User: The target is calpain small subunit 1.

Target sequence: MEVSATELMNILNKVVTRHPDLKTDGFGIDTCRSMVAIMDSDTTGKLGFKEFTYLWNNIKKWQAIYKQFDIDRSGAIGSSELPGAFEAAGFRLNEHLYSMIIQRYSDEGGNTDFDNFISCLVRLDATFRAFKSLDKDGTGQTQVNTQEWLQLTTYS

Starting binder: NNEDWDIFELFFKTYFRIMEFMEKNGFSEKTKKAFRKFAEELLNSDDWEDALERLERYFEELKEQVQ

Here is the predicted structure of the unmutated complex.
């Protein structure tokens, strides 16, 4: 029927335990609740078929990118490697945005582990999809009212 | 390499196909609840390929009940 945040956490951690090149202390329940909330288009608090399939396929793509851009094979992505990884995932951001991402998702050495990398991309992807739904002409610019703006920025 | 990710993807796709089949064919809530418990037990297995195979076999048997 639906996948809960606890179920998502359990299966993610089962997979990453077998993949030491995806360095992480594990996906926490708060991280998984956030991902479910971001993906839950029908407000059930759980992932339905479409939401789970979309999320899982993105994670499969992003874990391959993570491994590709972990150049020193430390299991984590350094700050110099992060822009390339994000561009491969389809996100070209300015330097200010990368600075904000590093501050929020990286450790003090500028290293981003796997669960933080995935958490960031899930939120970023959802934010771009929400913007695209408002950018009906595809110009890359749109007008939003205050409530729409708060909705976009609250999920970030 | 990606085999673990693919197994869980296919497991959950099969799980959702079974739930959709039960809804379409008017299966009771009691039967759906029993299936969900069975699927949870399969997910607790360390042999995920066997778990997927058993889920697929369940679906084939379920289809035979309707035909």
């Amino acid at each position: 029927m639906e996948v809960s945040a606890t179920e998502l956490m359990n299966i993610l951690n089962k997979v990453v335990t077998r993949h030491p090149d995806l360095k992480t202390d594990g996906f926490g329940i708060d991280t998984c609740r956030s991902m479910v909330a971001i993906m839950d288009s029908d407000t059930t608090g759980k992932l339905g078929f479409k939401e789970f399939t979309y999320l899982w396929n993105n994670i499969k793509k992003w874990q391959a990118i993570y491994k590709q851009f972990d150049i020193d094979r430390s299991g984590a992505i350094g700050s110099s490697e992060l822009p390339g990884a994000f561009e491969a995932a389809g996100f070209r951001l300015n330097e200010h945005l990368y600075s904000m991402i590093i501050q929020r998702y990286s450790d003090e050495g500028g290293n981003t582990d796997f669960d933080n990398f995935i958490s960031c991309l899930v939120r970023l992807d959802a934010t771009f999809r929400a913007f695209k739904s408002l950018d009906k002409d595809g110009t890359g610019q749109t007008q939003v009212n205050t409530q729409e703006w708060l909705q976009l920025t609250t999920y970030s | 390499n990606n085999e673990d990710w693919d197994i869980f993807e296919l497991f959950f796709k099969t799980y959702f196909r079974i739930m959709e089949f039960m809804e379409k064919n008017g299966f009771s809530e009691k039967t759906k609840k029993a299936f969900r418990k069975f699927a949870e037990e399969l997910l607790n297995s360390d042999d995920w390929e066997d778990a997927l195979e058993r889920l697929e076999r369940y679906f084939e048997e379920l289809k035979e009940q309707v035909q």

All effects on binding here are predictions from computer-built interfaces, so neither structures nor outcomes are measured.

The first trial is F8E+F12V. In the binder's first helix, Phe8 rests against target Ile11, Val15 and Trp56, and Phe12 against Val3, Ile11 and Phe52. What happens?

Reply: The pair is predicted to diminish binding, and the model cannot place the variant reliably. Removing two rings while bringing a charge to a greasy surface may be too much.

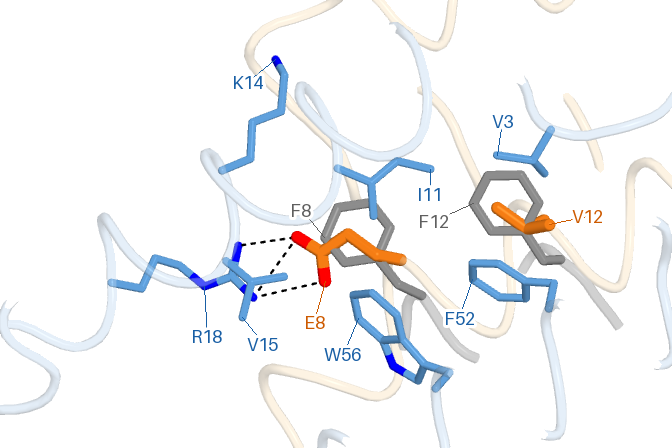
F8E+F12V near target Ile11, Phe52 and Trp56, with old side chains gray, new ones orange and target residues blue. The close-ups each come from a single predicted structure, whose polar contacts are dashed; only those that persist from model to model count as bonds in the text.

User: What about K13F+Y15F+F16M+D46P? Binder Lys13 touches target Phe49, Tyr15 hydrogen-bonds to Met1's backbone, and Phe16 meets Met1, Glu2, Gly48 and Phe49. Asp46 has no steady partner.

Reply: This scores below the starting design. Without a trustworthy bound structure, no single swap can be blamed.

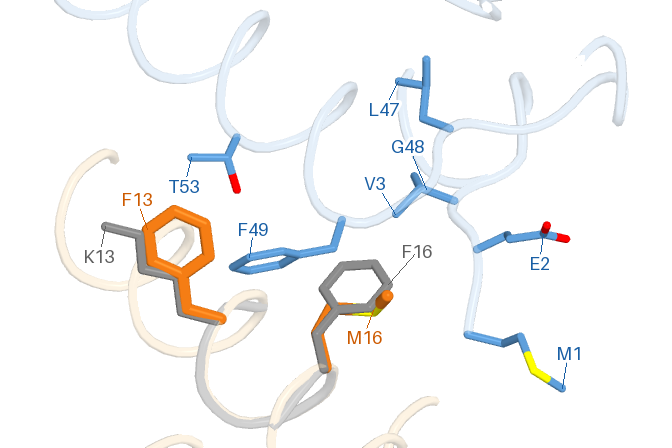
K13F and F16M, overlaid on the earlier pose, near target Met1 and Phe49.

User: And D4E+E9Q? Binder Asp4 has a salt bridge to target Arg18 and a hydrogen bond to His19. Glu9 lies against Trp56 and pairs with Lys60.

Reply: The predicted effect is negative, and the placement is uncertain. Lengthening one acid and neutralizing the other could disturb both salt bridges.

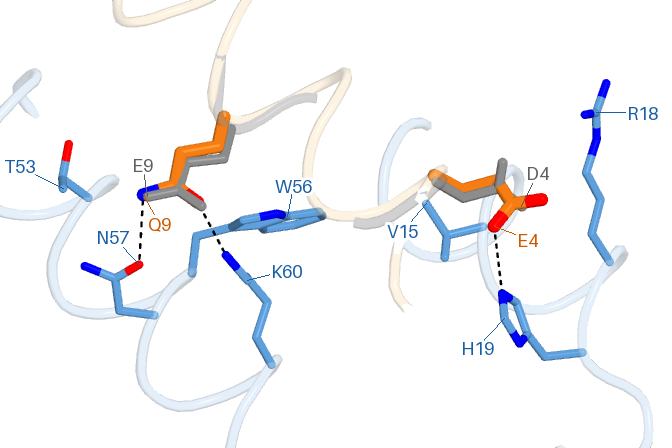
D4E+E9Q beside target Arg18, His19, Trp56 and Lys60.

User: Next is Y15M, at the binder tyrosine that touches and hydrogen-bonds to target Met1.

Reply: It is predicted to boost binding and becomes the reference, the design to beat. Met15 still touches Met1, and binder Trp48 gains target Val15. The hydrogen bond seems dispensable, and a flexible side chain may suit this chain end.

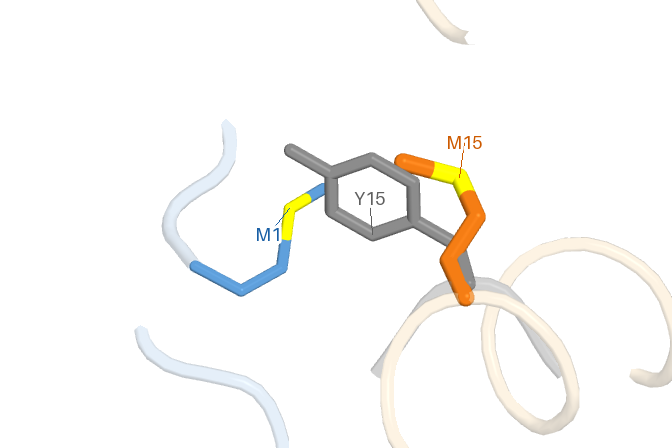
Y15M next to target Met1.

User: How does E9D+F16L+M19R+N44A fare? Binder Glu9 pairs with target Lys60 and Phe16 touches Phe49, while Met19 and Asn44 only graze Met1 and Lys14, respectively.

Reply: It scores far below the reference, with no dependable binding arrangement. Shorter side chains at 9 and 16 might fall short of their partners.

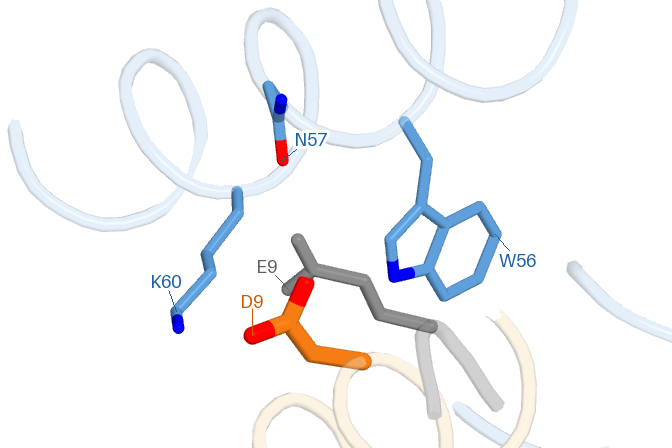
E9D near target Trp56, Asn57 and Lys60.

User: Then D4W+E9S+F12Y+F16V? These replace the binder's acids facing target Arg18 and Lys60, and its rings on Ile11 and Phe49.

Reply: By the model, this variant is less likely to bind. Trp4 lies against Arg18 and His19, and Ser9 hydrogen-bonds to Trp56 and Lys60. Tyr12 shifts from Val3 and Ile11 toward Phe49, which Val16 still touches. The new contacts may not repay two lost salt bridges and the altered packing.

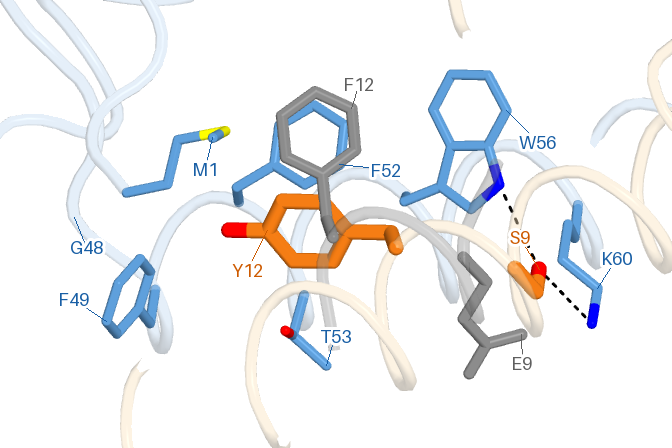
F12Y and E9S near target Phe49, Phe52, Trp56 and Lys60.

User: What of F8G+E9Y+L43I+S45G? Binder Phe8 covers target Ile11, Val15 and Trp56, Glu9 pairs with Lys60, and Leu43 and Ser45 make backbone hydrogen bonds to Lys14.

Reply: The set scores above the reference and replaces it. Gly8 hardly reaches the target, but Tyr9 settles against Phe52, Thr53 and Trp56. Ile43 meets Asn10 and Ile11, and Gly45 keeps its Lys14 bond. The new ring may compensate for the lost one, though no swap is tested alone.

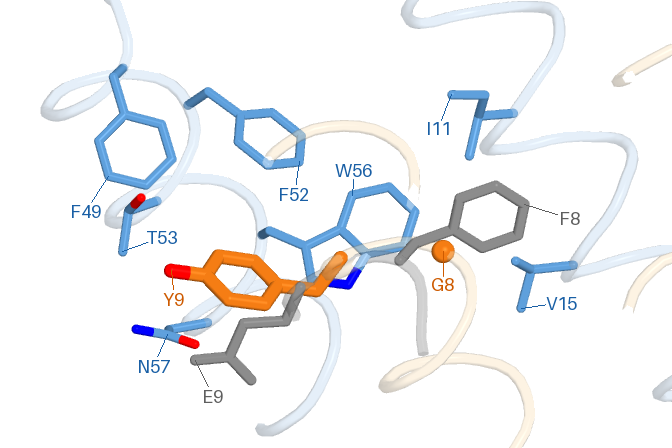
E9Y and F8G facing target Ile11, Val15, Phe52 and Trp56.

User: Consider N2V+D4E+R36N+G45D. Binder Asn2 hydrogen-bonds to target Gln63, Asp4 holds Arg18 and His19, and Gly45 bonds to Lys14. Arg36, in the second helix, engages Glu7 and Glu2's backbone.

Reply: The predicted effect is strongly negative. Val2 has no steady contact, Glu4 keeps His19 but loses the salt bridge, and Asn36 merely brushes Met1. Asp45 retains the Lys14 bond. Losing several polar links at once is the likely cost.

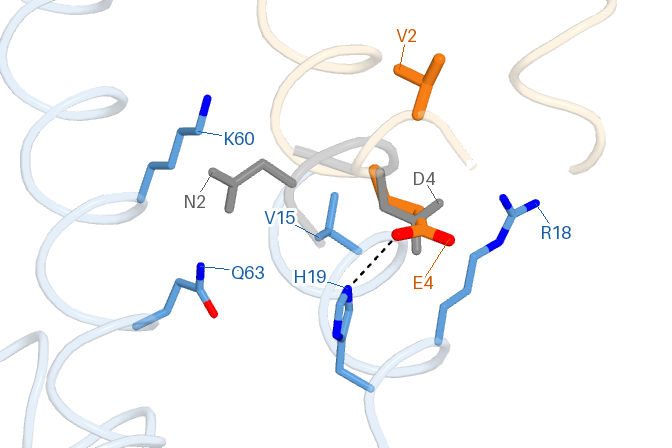
D4E and N2V near target Arg18, His19, Lys60 and Gln63.

User: And W5L+F12M? Binder Trp5 nestles among target Leu12, Val15, Val16, Trp56, Ile59, Lys60, Gln63 and Phe114. Phe12 spans a patch including Ile11, Phe52 and Trp56.

Reply: Together they are predicted to be harmful. Leu5 misses Leu12, Val16, Ile59 and Phe114, and Met12 also covers less. Leucine is probably too small to fill this hydrophobic pocket.

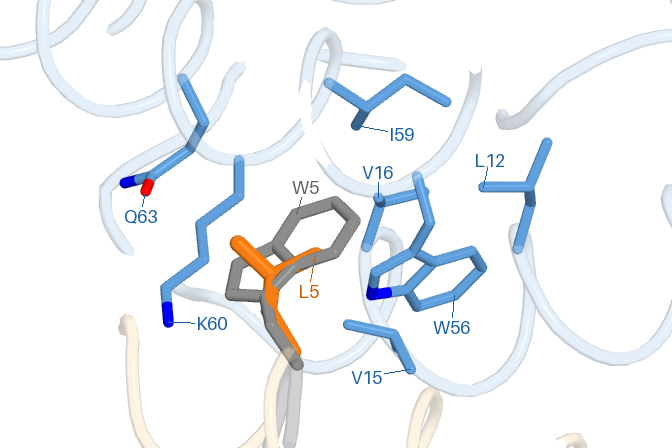
W5L among target Leu12, Val16, Trp56 and Ile59.

User: How about D4H+D46G? Binder Asp4 bonds to target Arg18 and His19, while Asp46, in a loop, skims Lys14.

Reply: This scores about level with the reference, which stays. His4 leans on Arg18, Gly46 makes only faint contact, and binder Trp5 picks up a hydrogen bond to His19. That may offset the lost salt bridge.

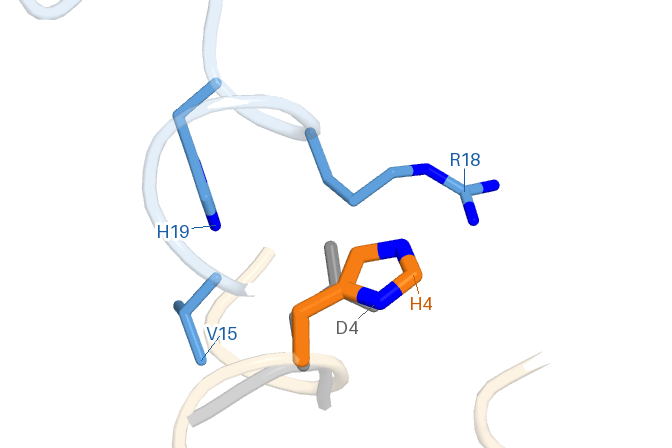
D4H beside target Val15, Arg18 and His19.

User: Next comes Y9L+R36Y. Binder Tyr9 sits on target Phe52, Thr53 and Trp56, and Arg36 links to Glu2 and Glu7.

Reply: The model makes binding much less likely. Leu9 loses Phe52, and Tyr36 touches Met1 without either polar link. Both trials that remove Arg36 fall steeply, suggesting its charge and reach matter, although each includes other swaps.

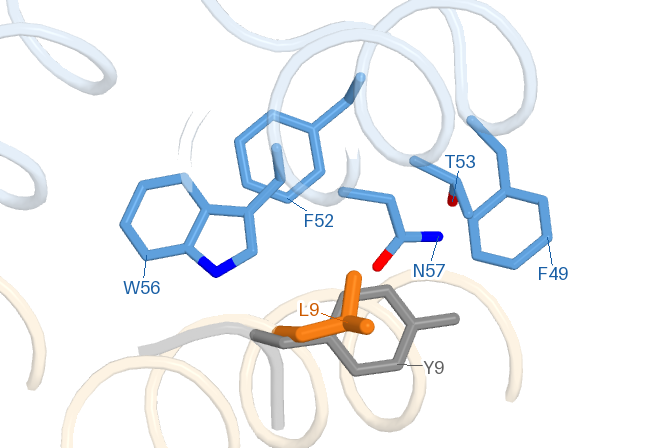
Y9L facing target Phe52, Thr53 and Trp56.

User: What about D6E+Y9Q+D46F+W48M? Binder Asp6 pairs with target Lys60, Tyr9 rests on the Trp56 patch, Asp46 grazes Lys14, and Trp48 touches Ile11, Lys14 and Arg18.

Reply: The combination is predicted to be harmless, with no clear gain, so the reference stands. Glu6 scarcely reaches Lys60, Gln9 keeps Phe52 and Trp56, Phe46 bonds to Lys14 through its backbone, and Met48 touches only Lys14. Apparently position 9 can manage without a ring in this setting.

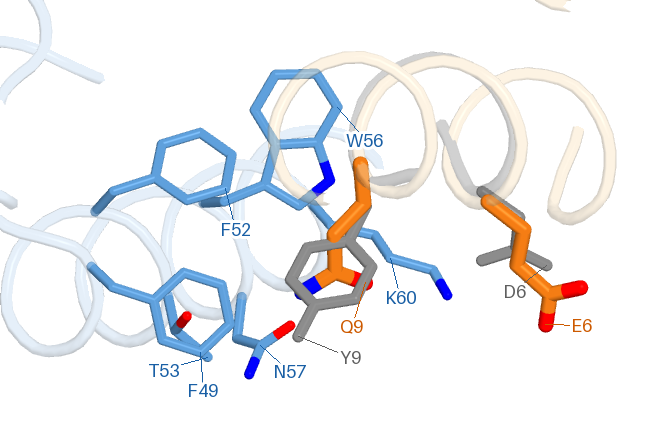
Y9Q and D6E near target Phe52, Trp56 and Lys60.

User: And D4M+D6L, at the binder acids paired with target Arg18 and Lys60?

Reply: These swaps are predicted to diminish binding. Met4 lies against Val15 and Arg18, Leu6 finds no steady partner, and binder Asn2 loses Gln63. Binder Asp46 now pairs with Arg18, but greasy side chains seem poor replacements along this positively charged edge.

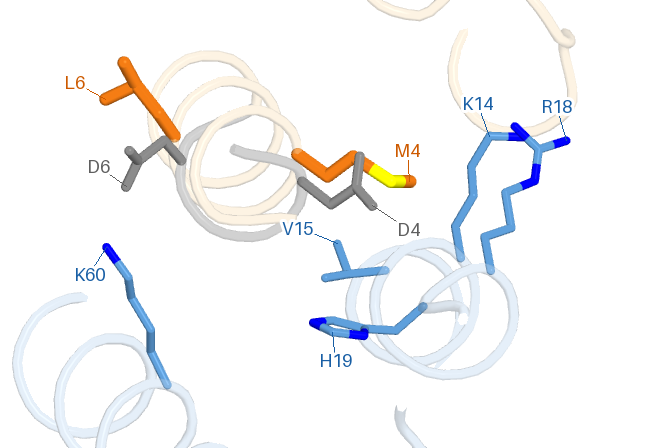
D4M+D6L near target Val15, Arg18 and Lys60.

User: What does F38Y+W48I do? Binder Phe38 has no steady target contact, and Trp48, in the third helix, meets target Ile11, Lys14 and Arg18.

Reply: The predicted effect is positive, making this the reference. Tyr38 still has no partner, Ile48 touches only Lys14, and binder Ile43 gains Lys14. The contacts do not readily explain the improvement.

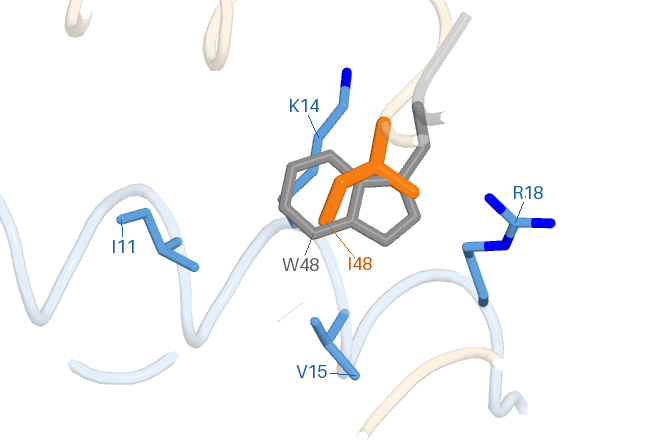
W48I beside target Ile11, Lys14 and Arg18.

User: Then F12I+M19S? Binder Phe12 touches target Val3, Glu7, Leu8, Ile11, Phe52 and Trp56, and Met19 touches Met1.

Reply: The pair is predicted to be helpful and is carried forward. Ile12 keeps just Ile11 and Phe52, Ser19 stays on Met1, and binder Met15 regains Met1. Isoleucine may simply fit better here, but valine and methionine appear in lower-scoring variants, so shrinking this residue is no general rule.

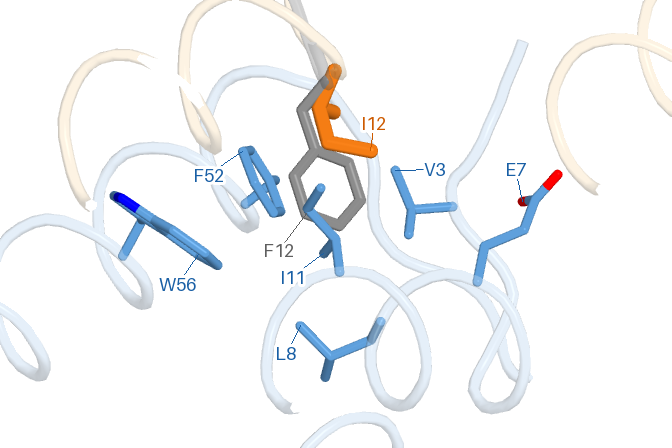
F12I near target Val3, Ile11, Phe52 and Trp56.

User: And N1D+E40S? Binder Asn1 barely reaches target His19, and Glu40 only brushes Asn10.

Reply: Predicted binding is essentially unchanged, so the reference remains. Asp1 grazes His19 and Lys67, and Ser40 has no steady contact. Both positions are probably too peripheral to matter much.

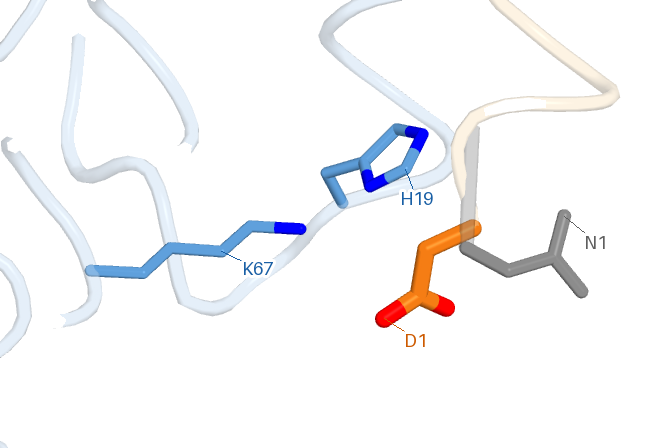
N1D near target His19 and Lys67.

User: Which design comes out best overall?

Reply: The one carrying Y15M, F8G+E9Y+L43I+S45G, F38Y+W48I and F12I+M19S. It scores far above the start, and its interface is modelled with confidence.

Final binder: NNEDWDIGYLFIKTMFRISEFMEKNGFSEKTKKAFRKYAEELINGDDIEDALERLERYFEELKEQVQ

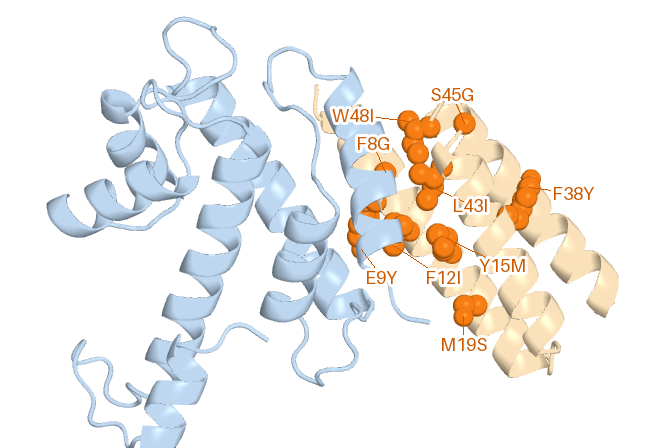
The final complex, with the target pale blue, the binder pale orange and side chains differing from the start as orange spheres.

User: So what does this target want from a binder?

Reply: The predictions favor a helix with a hydrophobic face. Binder Trp5 fills the pocket around target Val15, Trp56, Ile59 and Phe114. Tyr9 covers Phe52 and Trp56 and hydrogen-bonds to Thr53, Ile12 meets Ile11 and Phe52, Met15 touches Met1, and Phe16 lies on Phe49. Bulk is not required everywhere, since glycine at 8 and isoleucine at 48 belong to the best design.

Around that face, the model favors complementary polar groups: binder Arg36 for target Glu7 and Glu2's backbone, Asp4 for Arg18 and His19, Asp6 for Lys60, and Asn2 for Gln63. Backbone bonds from positions 43 and 45 hold Lys14.

The predictions argue against shrinking Trp5 or Phe16, replacing Arg36, putting an acid at 8, or making both 4 and 6 greasy. Each warning comes from combined swaps, so it is less certain for any one position.